Side chain replacements in a minibinder against a BrnT family toxin

The target is a bacterial BrnT family toxin: MGETVIHGRFEWDKEKEMLNMKKHGISFEEILPMFDDPLFWEREDFIHSSLDEIRYIGTAKVNGFAVIVSSYTERERIRIISARASTKEEERFYEQWCKQFYN

The starting minibinder is: MTREELKKLSLEELVALAAKYQQQGVRKAYEAASKGESPEAVAALVREVEKDGQTYMKQIYKAREDKEKAIDILIDLILSMQ

Modelled complex:
Amino acid sequence: MGETVIHGRFEWDKEKEMLNMKKHGISFEEILPMFDDPLFWEREDFIHSSLDEIRYIGTAKVNGFAVIVSSYTERERIRIISARASTKEEERFYEQWCKQFYN
Amino acid sequence: MTREELKKLSLEELVALAAKYQQQGVRKAYEAASKGESPEAVAALVREVEKDGQTYMKQIYKAREDKEKAIDILIDLILSMQ
Repeated sequence: MGETVIHGRFEWDKEKEMLNMKKHGISFEEILPMFDDPLFWEREDFIHSSLDEIRYIGTAKVNGFAVIVSSYTERERIRIISARASTKEEERFYEQWCKQFYN
Repeated sequence: MTREELKKLSLEELVALAAKYQQQGVRKAYEAASKGESPEAVAALVREVEKDGQTYMKQIYKAREDKEKAIDILIDLILSMQ
């Protein structure tokens, strides 16, 4: 049970962020711009959702070059649970999906 | 599966089945992208994944105090994914 960090319209568990940095090398603060990407792709996380809390999986670019996959939920704020770099398969999918907006 | 068959499943089994069908849809989108199918074809597959999940889960959450109703909505979602 860690301290909750409040960052504008976002929040997260500080201990979860430290574990995420250790595991994936990514802080939650640095990936916040992904939520402003107009090409943000969101889907429900059925496995990790409950009747009390729906979880989502989001995929977007951060700073124009890093494709990030995040797990989060919506409360009063967006609560970030995890974030990682995309796999090669996810990156290929995301790049193809984005092309529909440039042609 | 029929609605009658789905009604025999536990909530946990129904959630697992919905997750299975969603994963199949995501896999189809990933495969289409890997094969170099058009951006329009990939986008269509993505829209099917998004449409089915987002709408129904919000309805399920709103019905959470009425477990039987929430289960019925989840079954409707699964039937739409088949």

All structures and effects on binding described here are a prediction model's presumably reasonable guesses, not measured results.

Step 1 combines P39N and R47L, both in the binder's third helix. Relative to the starting design, our first template, they make a much poorer predicted binder. In the template, Pro39 rests against target Lys99 and Gln100, while Arg47 only grazes Gln100. The variant cannot be placed on the target with confidence. Losing the rigid proline ring could matter, as could trading a charged side chain for a greasy one, but the effects cannot be separated.

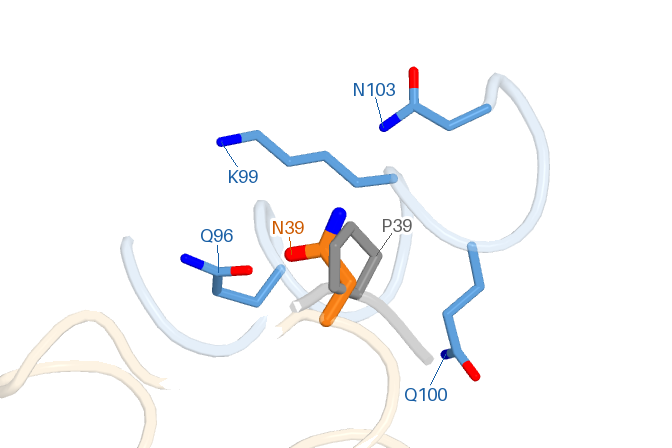
P39N is shown with the old side chain in gray, the new one in orange, and target Gln96, Lys99, Gln100 and Asn103 in blue. Each close-up shows one of several predicted models, with close polar atoms joined by dashes; the text goes by what most predictions agree on, which may be fewer bonds.

When step 2 introduces E50Q into the third helix, predicted binding holds about steady. Binder Glu50 lies against target Trp41 and hydrogen bonds to it. Glutamine bonds to the backbone of target Glu42 instead, and binder Val26 loses touch with target Arg43. One polar contact seems to stand in for another, and the template stays as it is.

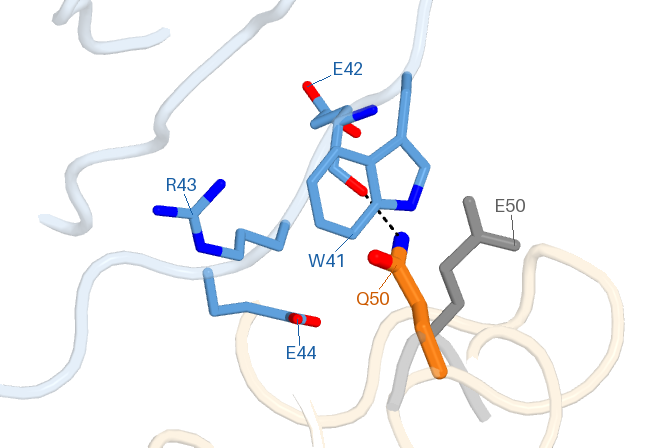
E50Q is shown beside target Trp41, Glu42, Arg43 and Glu44.

Step 3 is R64G, and predicted affinity is compromised. Binder Arg64, in the loop after the fourth helix, leans on target Leu51. With glycine, no reliable complex emerges. Arginine has a long hydrocarbon stem that can cover a leucine, so removing it probably costs that packing and may loosen the loop.

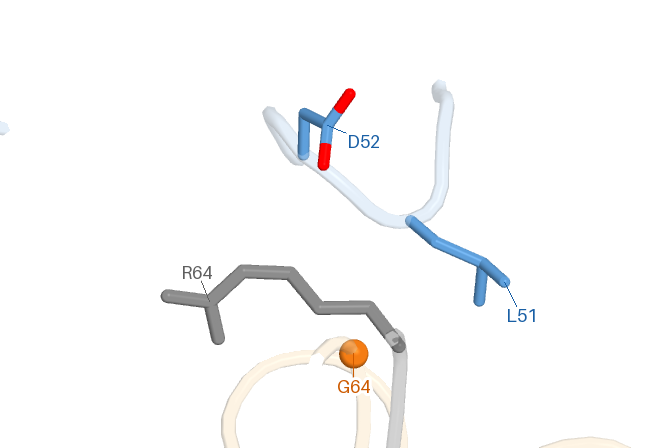
R64G is shown near target Leu51 and Asp52.

For E37A in step 4, the model expects binding to fall. Binder Glu37 sits in the loop between the second and third helices and hydrogen bonds through its backbone to target Gln96. The variant's position on the target is uncertain. Alanine has the same backbone groups, so this contact does not explain the loss.

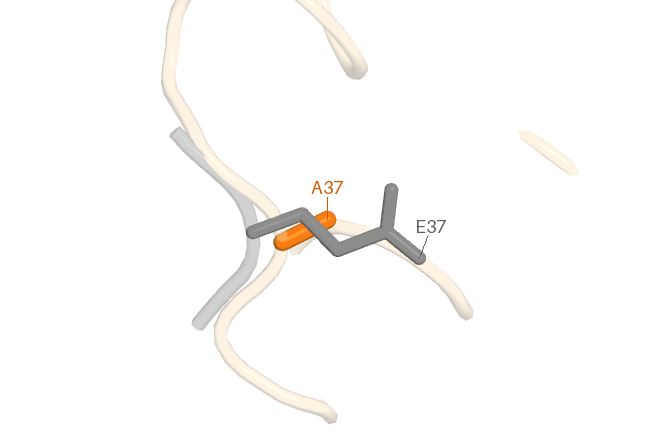
E37A is shown with no target residue close enough to draw.

With A33S in step 5, the binder is predicted to hold the target less avidly. Ala33, on the binder's second helix, nestles against target Phe93 and Gln96, whereas the serine variant has no dependable binding mode. Serine adds only a hydroxyl, but that group may be costly to pull out of water and set against an aromatic ring.

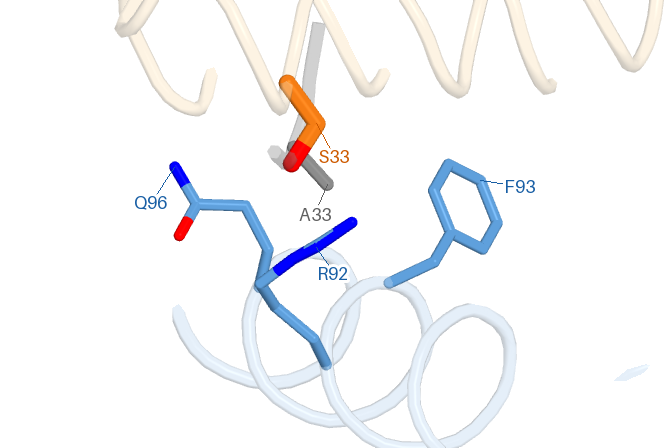
A33S is shown with target Arg92, Phe93 and Gln96.

Step 6, R64Y, makes a poorer predicted binder than the template. Tyrosine could in principle take over the arginine's contact with target Leu51, but the model does not settle on a complex. Taken with the glycine result, this suggests that bulk alone is not enough in this loop, and that arginine's shape or charge matters.

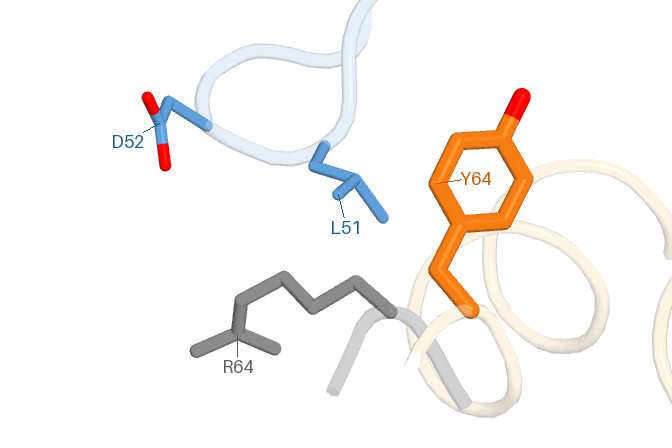
R64Y is shown near target Leu51 and Asp52.

When A33R and L77F go in together in step 7, predicted binding declines sharply. Binder Ala33 fits against target Phe93 and Gln96, and Leu77, on the binder's fifth helix, meets target Phe46. Both replacements add volume where the proteins already touch, so crowding is plausible. There is no trustworthy structure to check this against, and neither replacement can be blamed alone.

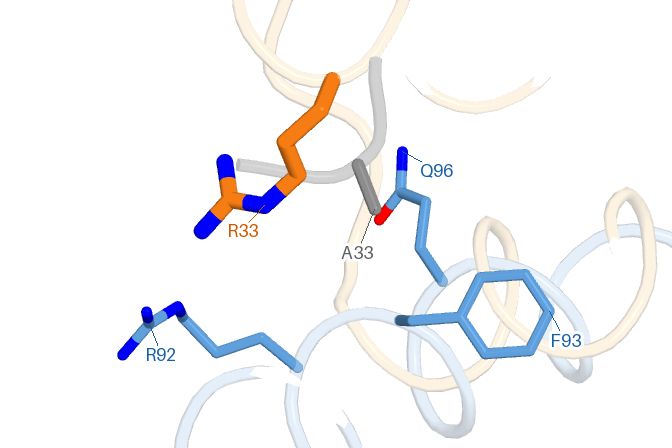
A33R is laid onto the template's pose beside target Arg92, Phe93 and Gln96.

Step 8 is Q54K, and predicted affinity is greatly improved. Gln54, on the binder's fourth helix, touches target Glu44 and hydrogen bonds to it through the binder backbone. Lysine keeps that bond, lies along target Glu42 and Tyr56, and forms salt bridges with target Glu42 and Glu74. Elsewhere, binder Val15 picks up target Phe46, while binder Val26 leaves target Arg43. A long, positive side chain reaching into an acidic patch is the likely reason for the gain. This variant becomes the template.

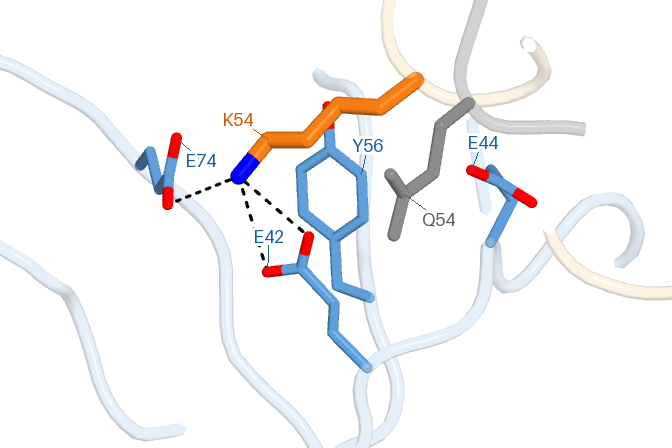
Q54K is shown among target Glu42, Glu44, Tyr56 and Glu74.

For step 9, E50Q on the new template, the model expects binding to hold. Again the residue gives up target Trp41 for a hydrogen bond to the backbone of target Glu42. The negative charge seems to matter little even with Lys54 a helical turn away in the binder, and Glu50 stays.

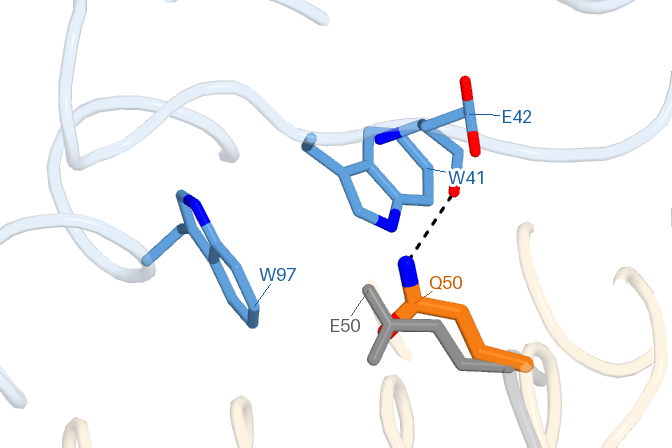
E50Q is shown beside target Trp41, Glu42 and Trp97.

With V15K in step 10, the binder is expected to bind more avidly. Val15, on its second helix, contacts target Phe46 and Ile47. Lysine preserves that packing and adds hydrogen bonds to the backbone of target Ile47 and Ser49, while binder Ala70 comes to rest on target Leu51. Presumably the lysine stem does the valine's job and the amino group reaches carbonyls that valine cannot use. Lys15 joins the template.

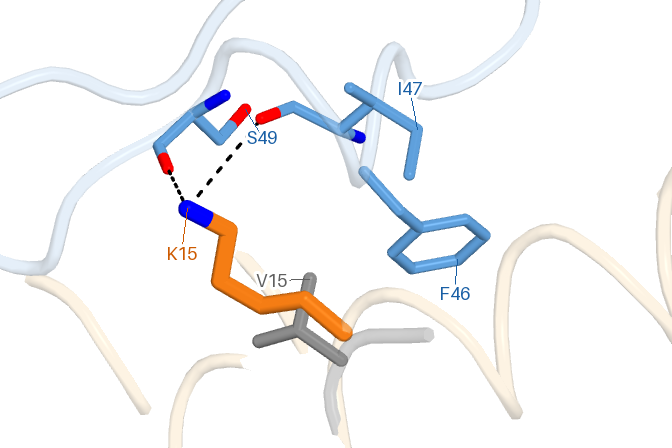
V15K is shown with target Phe46, Ile47 and Ser49.

Relative to that template, M57F in step 11 makes a much poorer predicted binder. Met57, on the binder's fourth helix, sits among target Glu44, Phe46 and Ile54. Phenylalanine keeps those neighbors and adds target Ser49, but binder Lys54 loses target Tyr56 and its salt bridge to Glu74, and binder Ala70 parts from target Leu51. The rigid ring may prop the surfaces apart where flexible methionine lets them close.

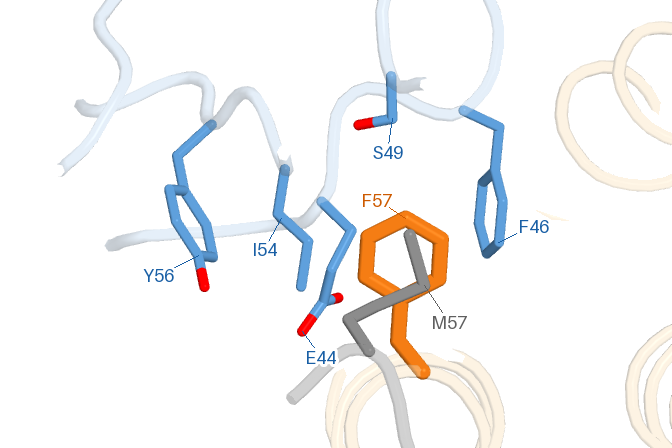
M57F is shown among target Glu44, Phe46, Ser49, Ile54 and Tyr56.

When step 12 introduces A16W and V46A, predicted binding improves. On the binder's second helix, Ala16 hardly reaches target Ile47, whereas tryptophan lies against it. On the third helix, Ala46 keeps the valine's contacts with target Trp41, Phe93 and Trp97, and its backbone gains a hydrogen bond to Trp41. Nearby, binder Arg47 now rests on target Trp97 and bonds to Gln100, and binder Val49 meets target Trp41.

In exchange, binder Lys15 and Glu50 lose their hydrogen bonds to target Ile47 and Trp41, respectively, and binder Pro39 slips off target Gln100. The smaller alanine may let the helix settle closer while the tryptophan covers more nonpolar surface, but neither is tested alone. Both are carried forward.

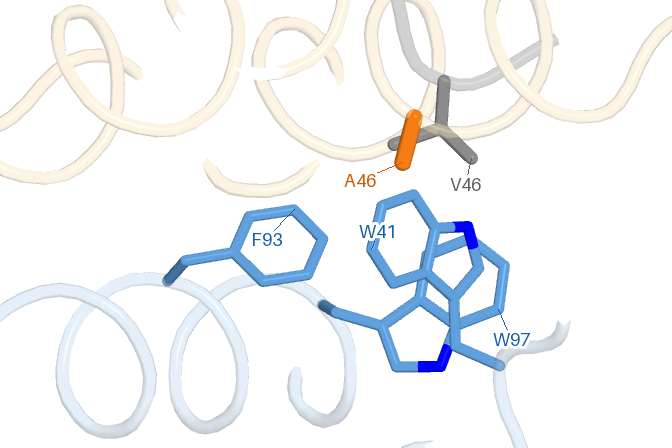
V46A is shown against target Trp41, Phe93 and Trp97.

Step 13 pairs A18I with A70I, and predicted affinity is badly compromised. Binder Ala18, on the second helix, touches target Phe46, and binder Ala70, on the fifth, touches target Leu51. The isoleucines keep those partners and binder Val26 regains target Arg43, yet binder Lys15, Gln22 and Lys54 lose their packing with target Ile47, Arg43 and Tyr56, respectively. One or both branched side chains may be too large for the space, shifting the rest of the interface.

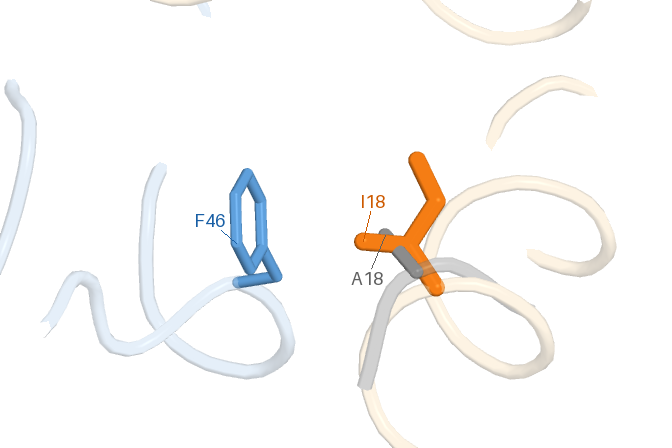
A18I is shown next to target Phe46.

For A18F with A33Y in step 14, the model expects binding to fall steeply. These second-helix alanines face target rings, Ala18 at Phe46 and Ala33 at Phe93 and the neighboring Gln96. The variant yields no convincing complex. Aromatic rings can pair well, but there is probably no room for another at one or both sites.

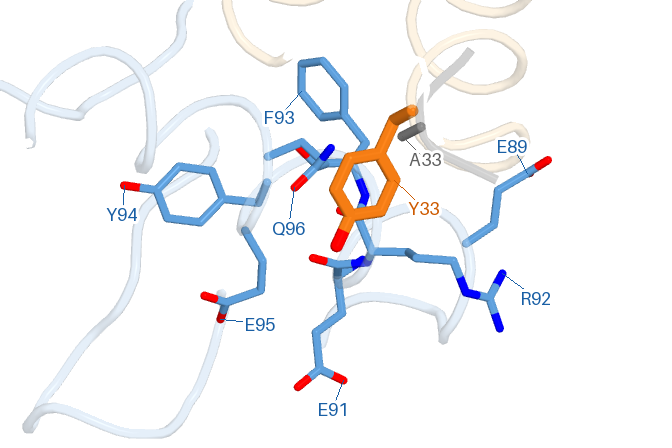
A33Y is laid onto the template's pose beside a stretch of target that includes Glu89, Arg92, Phe93 and Gln96.

With R64K in step 15, the binder is predicted to bind less avidly. In the current template, Arg64 both covers target Leu51 and forms a salt bridge with target Asp52. Lysine keeps only the leucine contact, and binder Tyr61 loses its hydrogen bond to target Arg75. Since glycine and tyrosine also do worse here, the reach and broad charged tip of arginine seem to be what counts.

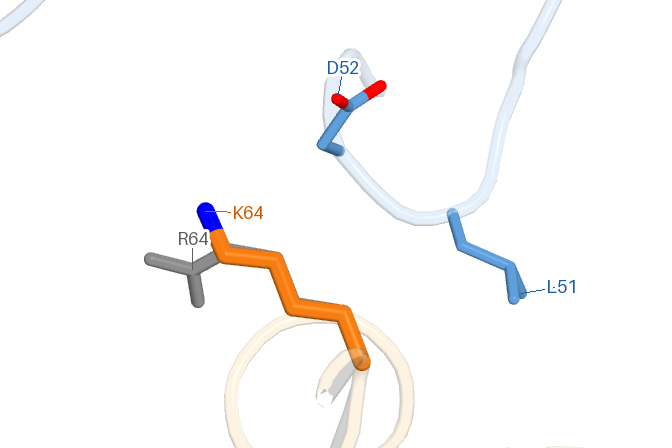
R64K is shown near target Leu51 and Asp52.

Step 16 tries M57F with Trp16 and Ala46 now in the binder, and it makes a poorer predicted binder than the template. The ring again adds target Ser49 to the methionine's contacts, and binder Val26 picks up target Arg43. This time binder Lys54 loses target Tyr56 and Glu42, including the Glu42 salt bridge. In both backgrounds, the extra local packing appears to come at the lysine's expense.

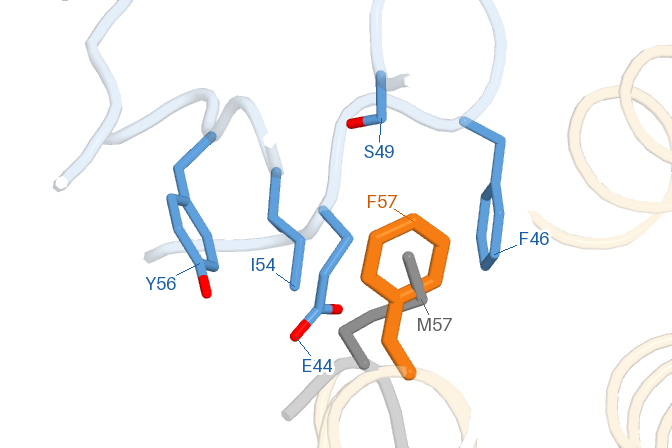
M57F is shown with target Glu44, Phe46, Ser49, Ile54 and Tyr56.

When K54N is introduced in step 17, predicted binding declines. Asparagine only brushes target Glu42, giving up the lysine's salt bridges to Glu42 and Glu74 and its packing on Tyr56. Binder Val26 gains target Arg43, but binder Tyr61 and Arg64 lose their polar links to target Arg75 and Asp52. As with the original glutamine, a shorter, neutral amide seems a poor match for this acidic patch.

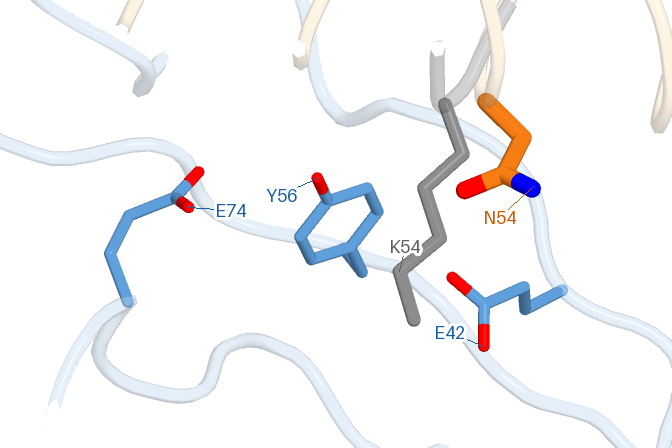
K54N is shown with target Glu42, Tyr56 and Glu74.

Step 18 is A70L, and predicted affinity is severely compromised. Binder Ala70 already reaches target Leu51 with just a methyl group, and with leucine the model cannot dock the binder reliably. The gap is probably too tight, which would also fit the isoleucine pair in step 13.

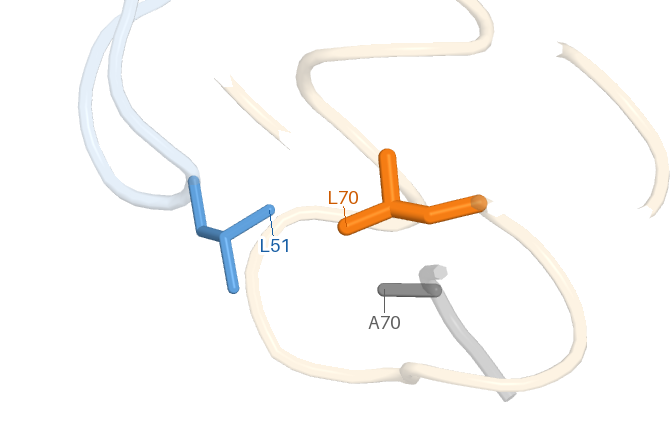
A70L is laid onto the template's pose next to target Leu51.

For E50D in step 19, the model expects binding to stay about level. Binder Glu50 lies against target Trp41, whereas the shorter aspartate sits close to the like charges of target Glu42 and Glu44. Binder Tyr61 also loses its hydrogen bond to target Arg75. These changes look unfavorable, so the contacts do not explain the tolerance. The template keeps Glu50.

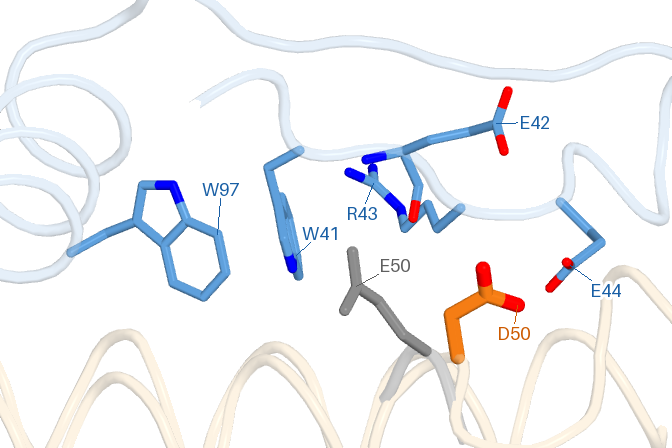
E50D is shown among target Trp41, Glu42, Arg43, Glu44 and Trp97.

The best design overall comes from step 12 and carries V15K, A16W, V46A and Q54K. Its interface is modeled with confidence, and it is predicted to bind far better than the start. Its sequence is: MTREELKKLSLEELKWLAAKYQQQGVRKAYEAASKGESPEAVAALAREVEKDGKTYMKQIYKAREDKEKAIDILIDLILSMQ

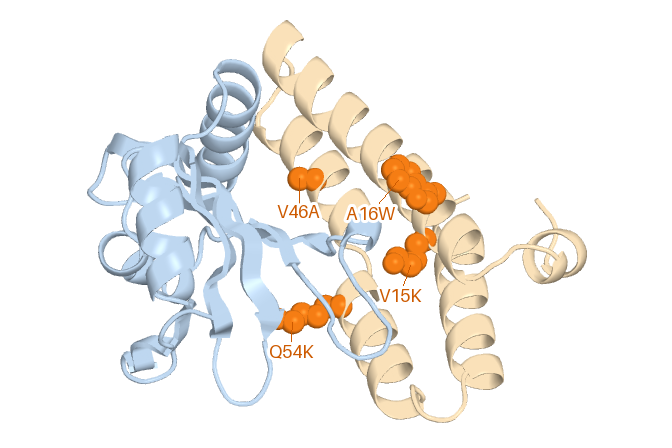
The whole complex is shown with the target in pale blue, the binder in pale orange, and the side chains that differ from the start as orange spheres.

For this target, the predictions favor long, positive side chains at three binder positions. The clearest is Lys54, which pairs with target Glu42 and Glu74. Lys15 covers target Phe46 and Ile47 while reaching the Ser49 backbone, and Arg64 spans target Leu51 and Asp52, where even lysine falls short. They also favor flexible methionine at binder position 57 and, taken as a pair, tryptophan at 16 over target Ile47 with alanine at 46 against target Trp41, Phe93 and Trp97. Binder position 50 accepts glutamate, glutamine or aspartate about equally.

The predictions favor keeping alanine at binder positions 33 and 70, facing target Phe93 and Leu51, and keeping binder Glu37, though its role is unclear. Binder Ala18, Pro39, Arg47 and Leu77 are probably best left alone too, but that evidence comes only from paired replacements. The main things to avoid are a neutral amide at position 54, phenylalanine at 57, and extra bulk where a binder alanine already sits snugly against the target.